The starting design is an antibody Fv that sits against a mostly helical face of its target, sigma-70 region 2 from Streptococcus.

Target: MSANRDDYYKKEYERIVNRFIWNISIYGSMSDCYDACYQEAVDEIEKLYEKAYGSEDITSGLRNWALNTIKRYYLMNKKKVSEWVS

Starting design: VH: QVQLQQSGPRLVRPSQTLSLTCAISGDSVSNTNVVWSWIRQSPSRGLEWLGRTHYRSGWNNDYAVSVKSRITVNPDTSRNQFTLQLNSVTPEDTALYYCARVPMYGKDSPEPFDYWGQGTLVTVSS VL: QSALTQPASVSGSPGQSITISCTGTSSDGATLLRLSWYQQHPDKAPKVLLYEVSKRASGVSSRFSGSKSGNTASLTISGLQAEDQADYHCSSVAGVNGFVFGGGTKLTVL

All structures and binding effects here come from computation, not experiment. Numbering runs sequentially along each chain, and binder residues are marked VH or VL.

CDR-H3 and several VL side chains gather around target Trp22. CDR-H2 and the neighbouring framework follow the target from Ile26 and Tyr27 into the loop from Gly28 to Met30, while CDR-L3 reaches across to target Asn77, Lys80 and Val81. Each step is compared with the baseline, meaning the best design so far.

## Step 1: VH 105

VH Tyr105 to Arg ranks far worse than the starting design. The tyrosine lies against target Asn18, Arg19 and Trp22, and its backbone hydrogen-bonds to Arg19 and Asn23. The variant cannot be placed reliably, but losing an aromatic ring and bringing positive charge beside target Arg19 are both plausible costs.

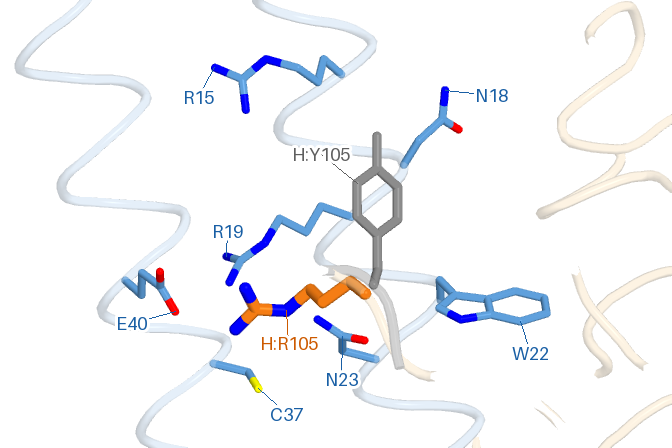
VH Tyr105 to Arg, overlaid on the earlier pose near target Asn18, Arg19 and Trp22, with the old side chain gray, the new one orange and target residues blue. Only one of the repeated predictions is pictured each time, with dashes for its possible hydrogen bonds; the text counts only contacts that most of the models share.

## Step 2: VH 104 and VL 34

With VH Met104 to Leu and VL Arg34 to Ala, the design is predicted to bind better and becomes the baseline. The leucine keeps methionine's contacts with target Ile26 and Tyr27 but not Asn23. The alanine still meets target Trp22 but gives up Asn18. Elsewhere, VL Asp28 gains a salt bridge to target Arg72. Removing a bulky cation may let CDR-L1 settle differently, though either substitution could be responsible for the gain.

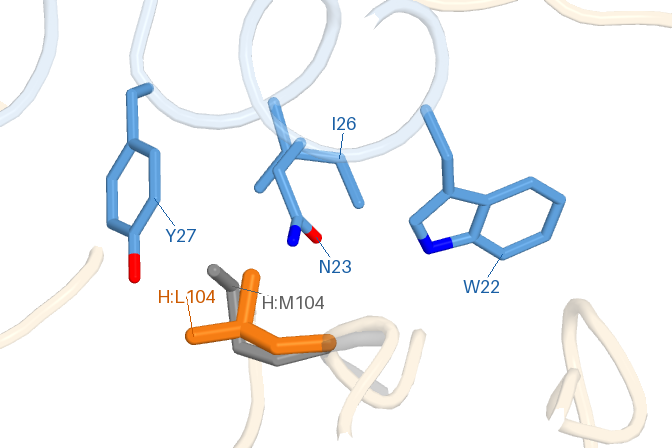
VH Met104 to Leu, with target Trp22, Asn23, Ile26 and Tyr27.

## Step 3: VH 54 and 60

VH His54 to Tyr plus VH Asn60 to Lys ranks worse. The tyrosine stays against target Tyr27 and adds a hydrogen bond to its backbone, but the lysine only grazes target Met30, where the asparagine rests. VH Asp62 also loses contacts with the target loop, and these losses may outweigh the new bond.

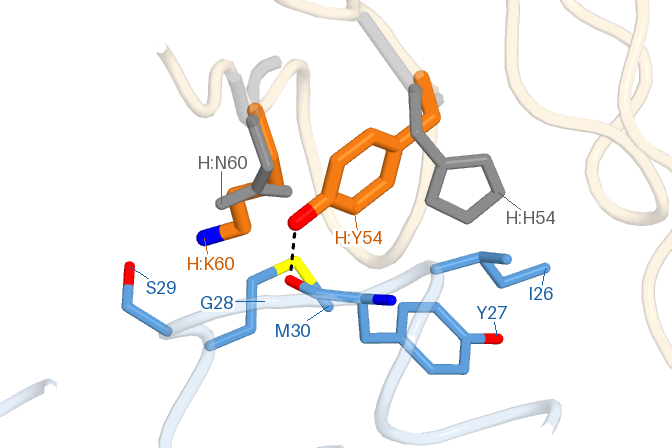
VH His54 to Tyr and VH Asn60 to Lys, beside target Ile26 through Met30.

## Step 4: VL 95 and 96

Combining VL Gly95 to Asp with VL Val96 to Ser leaves the ranking about the same, so the baseline stands. The glycine's backbone bond to target Ser25 disappears, as does the valine's hold on target Asn77 and Lys80. The replacements merely brush target Tyr73, Met76 and Lys80. The contacts do not explain why this is tolerated.

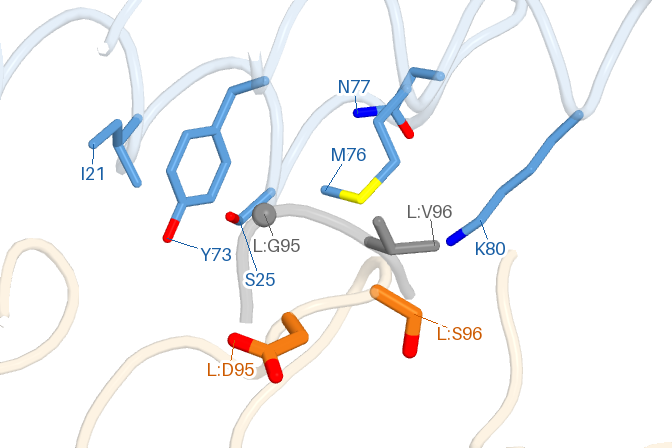
VL Gly95 to Asp and VL Val96 to Ser, near target Ser25, Tyr73, Asn77 and Lys80.

## Step 5: VH 52 and VL 31

VH Arg52 to Lys with VL Thr31 to Ala is predicted to bind about as well, and neither is kept. The arginine hydrogen-bonds to the backbone of target Ile26 and Tyr27. Lysine retains the Ile26 bond, which may be enough. VL 31 hardly reaches target Tyr73 before or after.

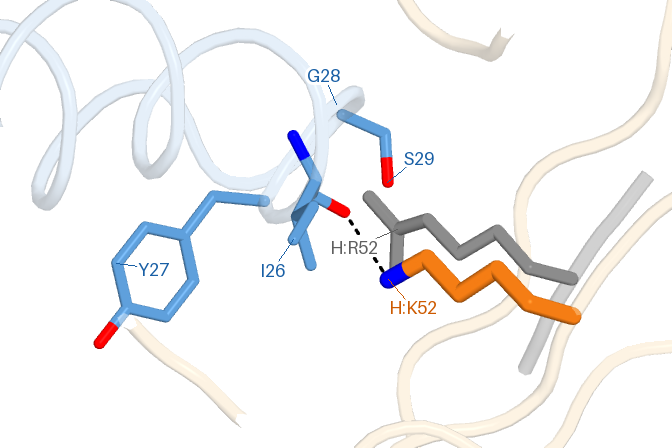
VH Arg52 to Lys, with target Ile26 through Ser29.

## Step 6: VH 102 and 110

VH Val102 to Ile and VH Pro110 to Phe together rank level with the baseline, which stays. Phenylalanine extends the proline's contact with target Trp22 to Asn18 and Arg19. However, the isoleucine loses most of the valine's contact with that tryptophan, and VH Pro103 loses its backbone bond to it. Gains and losses may cancel.

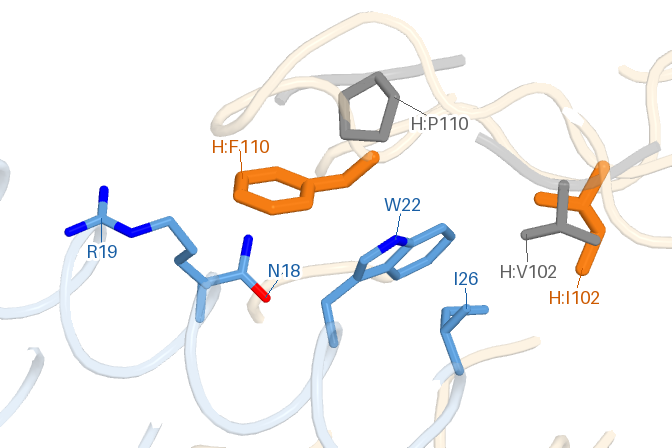
VH Val102 to Ile and VH Pro110 to Phe, with target Asn18, Arg19, Trp22 and Ile26.

## Step 7: VH 35 and 112

The variant carrying VH Val35 to Phe and VH Pro112 to Ile is predicted to bind far worse. In the baseline, the valine touches target Ile26 and the proline touches target Trp22. No dependable pose emerges with the larger residues, so crowding or a reshaped CDR-H3 is only a possible cause.

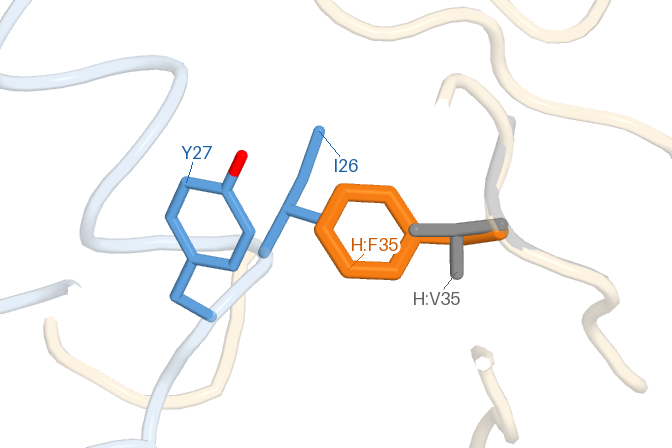
VH Val35 to Phe, overlaid on the earlier pose beside target Ile26 and Tyr27.

## Step 8: VL 30 and 98

VL Ala30 to Glu with VL Gly98 to Ser ranks worse. The alanine lightly contacts target Val17, Ile21, Thr69 and Tyr73, and the glycine skims target Ser25. The variant's placement is uncertain. A carboxylate may suit that largely nonpolar patch poorly, or CDR-L3 may need glycine's flexibility.

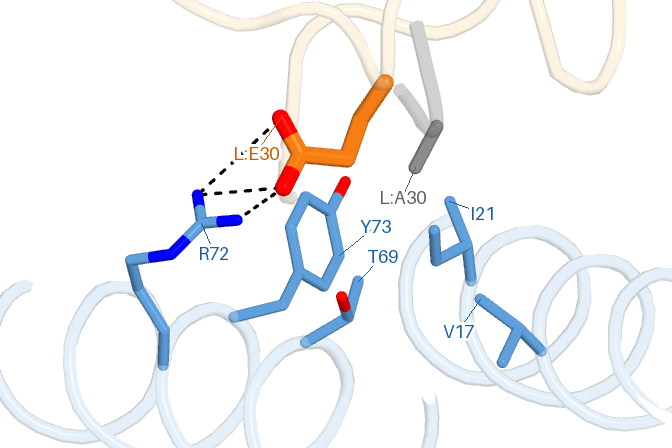
VL Ala30 to Glu, among target Val17, Ile21, Thr69, Arg72 and Tyr73.

## Step 9: VH 107 and 112

After VH Lys107 to Ser and VH Pro112 to Arg, the design ranks far worse. The lysine has no consistent target partner, whereas the proline rests on target Trp22. As in step 7, the complex cannot be modelled with confidence. Proline loss is the shared suspect, although neither step isolates it.

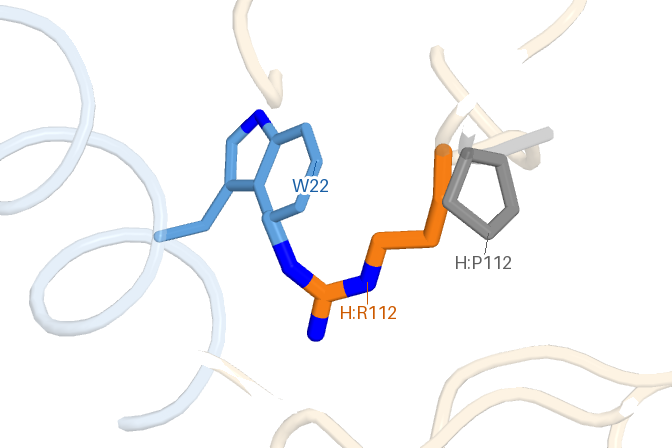
VH Pro112 to Arg, with target Trp22.

## Step 10: VL 34 and 95

VL Ala34 to Tyr plus VL Gly95 to Asn is predicted to bind worse. Despite its size, tyrosine contacts only target Trp22, as alanine does. Asparagine trades the backbone bond to target Ser25 for glancing contacts with Tyr73, Met76, Asn77 and Lys80. VH Asp62 also loses part of its hold on the target loop, which may add to the cost.

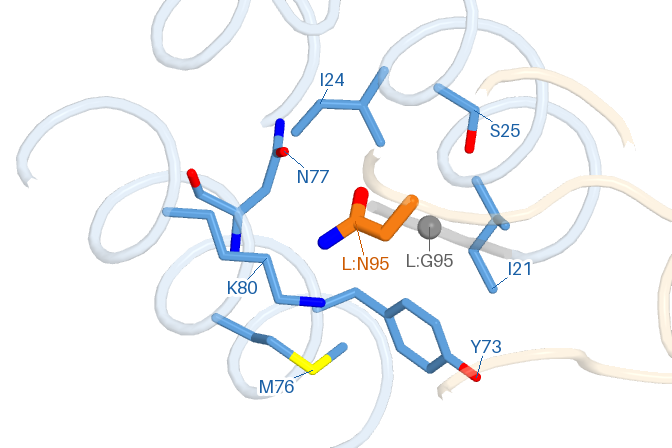
VL Gly95 to Asn, near target Ser25, Tyr73, Met76, Asn77 and Lys80.

## Step 11: VL 95 and 96

Pairing VL Gly95 to Asn with VL Val96 to Ser ranks far worse. The original residues make backbone bonds to target Ser25 and Asn77, while the variant has no trustworthy pose. It differs from step 4 only in having Asn instead of Asp. A negative charge near target Lys80 might compensate for lost contacts where a neutral amide cannot.

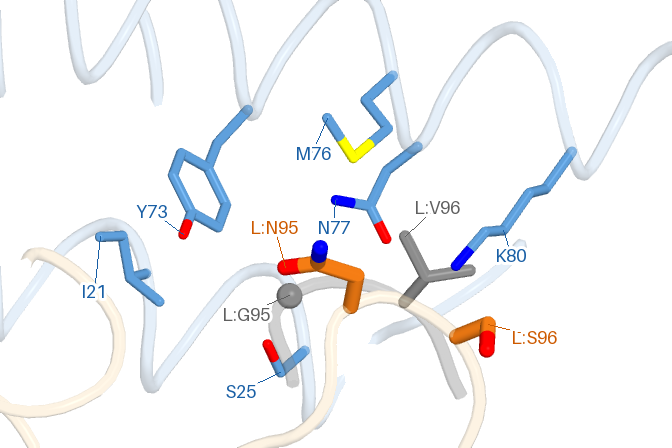
VL Gly95 to Asn and VL Val96 to Ser, near target Ser25, Asn77 and Lys80.

## Step 12: VH 54 and 60

VH His54 to Gln with VH Asn60 to His is predicted to bind far better, and both enter the baseline. Position 54 exchanges its contact with target Tyr27 for a hydrogen bond to the Ile26 backbone and packing against Met30. The new histidine at 60 also lies against that methionine. Unlike the pair in step 3, these residues both engage it, which may explain their joint advantage.

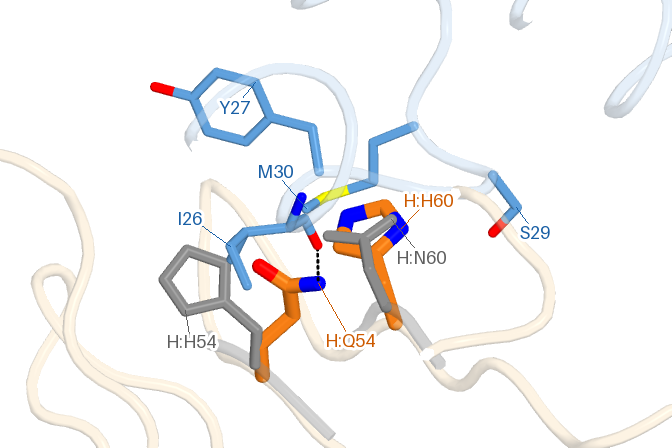
VH His54 to Gln and VH Asn60 to His, with target Ile26, Tyr27, Ser29 and Met30.

## Step 13: VH 105 and VL 31

With VH Tyr105 to Asp and VL Thr31 to Met, the design ranks far worse. Aspartate keeps neither the tyrosine's packing against target Asn18, Arg19 and Trp22 nor its backbone bond to Asn23. VL 31 remains at the fringe of target Tyr73. Taken with step 1, this suggests that neither charge can stand in for the ring.

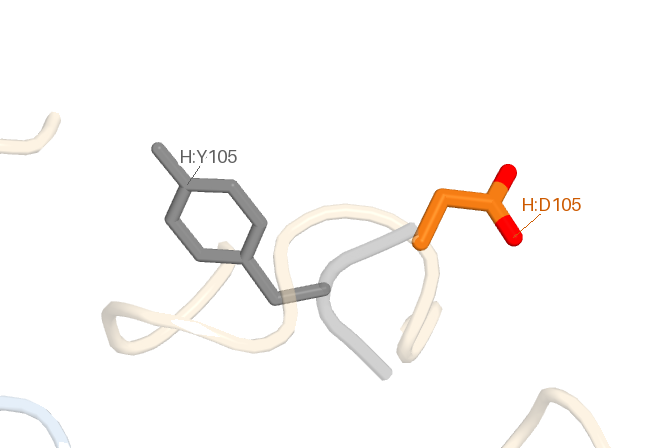
VH Tyr105 to Asp, with the old binder overlaid on the new pose and no target residue close enough to draw.

## Step 14: VL 99

VL Phe99 to Ile is predicted to bind worse. Phenylalanine spans target Trp22 and Ile26, whereas isoleucine reaches only Ile26. Both are hydrophobic, so the ring's reach and flat face probably matter. VH Gln54 also loses its contacts with target Ile26 and Met30.

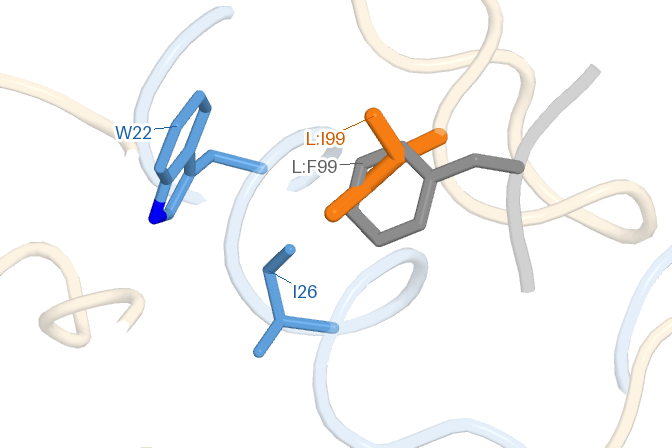
VL Phe99 to Ile, with target Trp22 and Ile26.

## Step 15: VL 34

VL Ala34 to Val ranks better and is carried forward. In the step 12 baseline, alanine only just reaches target Trp22, while valine nestles against Asn18, Ile21 and Trp22. A compact, branched hydrophobe appears to fill this space well. The larger arginine and tyrosine both miss target Ile21, so shape seems to count for more than bulk.

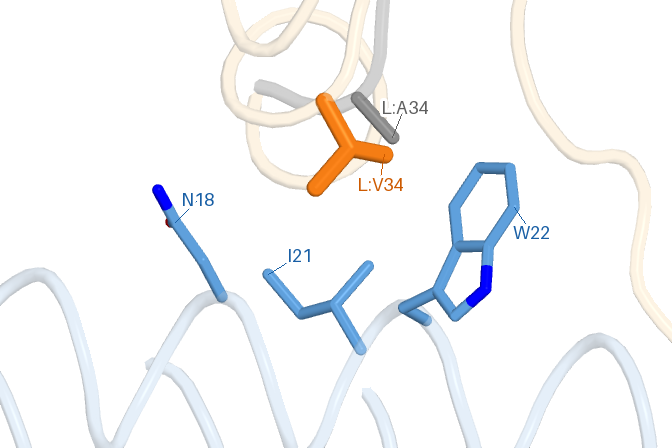
VL Ala34 to Val, with target Asn18, Ile21 and Trp22.

## Step 16: VH 60

VH His60 to Tyr ranks about the same and is not adopted. Tyrosine preserves the contact with target Met30 and adds Ser29, while VH Arg56 comes away from target Tyr27. Either ring seems adequate beside the methionine.

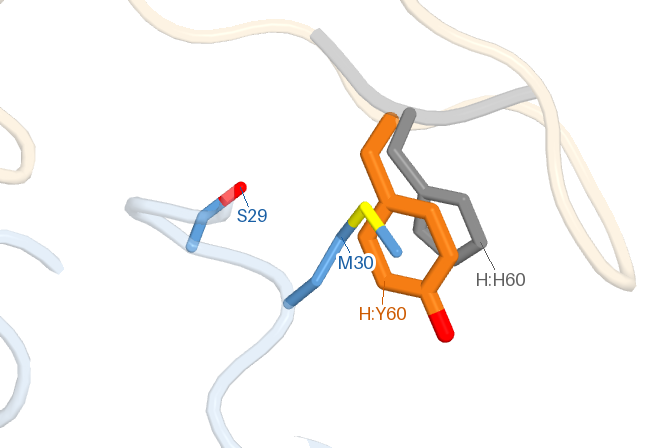
VH His60 to Tyr, with target Ser29 and Met30.

## The resulting design

The best design overall comes from step 15. It carries VH His54 to Gln, VH Asn60 to His, VH Met104 to Leu and VL Arg34 to Val. It ranks far better than the start, and its interface is modelled with confidence.

Final design: VH: QVQLQQSGPRLVRPSQTLSLTCAISGDSVSNTNVVWSWIRQSPSRGLEWLGRTQYRSGWHNDYAVSVKSRITVNPDTSRNQFTLQLNSVTPEDTALYYCARVPLYGKDSPEPFDYWGQGTLVTVSS VL: QSALTQPASVSGSPGQSITISCTGTSSDGATLLVLSWYQQHPDKAPKVLLYEVSKRASGVSSRFSGSKSGNTASLTISGLQAEDQADYHCSSVAGVNGFVFGGGTKLTVL

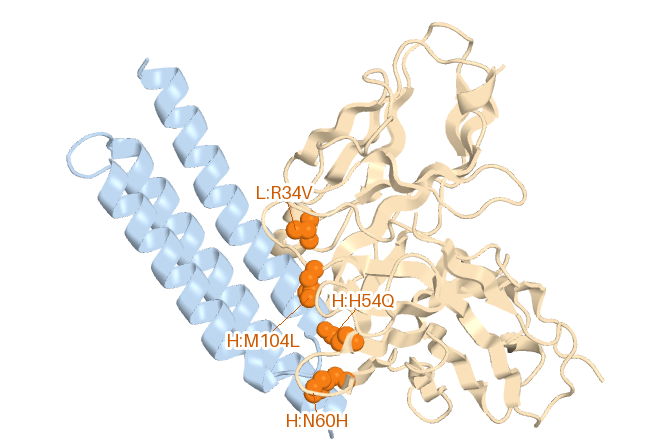
The whole final complex, with the target pale blue, the binder pale orange and side chains that differ from the start as orange spheres.

The predictions favor a close-fitting nonpolar surround for target Trp22 and Ile26. That means aromatic rings at VH 105 and VL 99, a compact hydrophobe at VL 34, and probably VH Val35 and VH Pro112 left in place, with VH Leu104 covering target Ile26 and Tyr27. Toward the target loop, they favor hydrogen-bond donors for the Ile26 backbone (Arg or Lys at VH 52, Gln at VH 54), with the glutamine paired with His or Tyr at VH 60 against target Met30.

The clearest things to avoid are a charged residue at VH 105 and loss of the ring at VL 99. Asn at VL 95 is also disfavored, especially beside VL Ser96. On the weaker evidence of paired substitutions, the predictions argue against extra bulk at VH 35 or VH 112, VH Tyr54 with VH Lys60, and VL Glu30 with VL Ser98.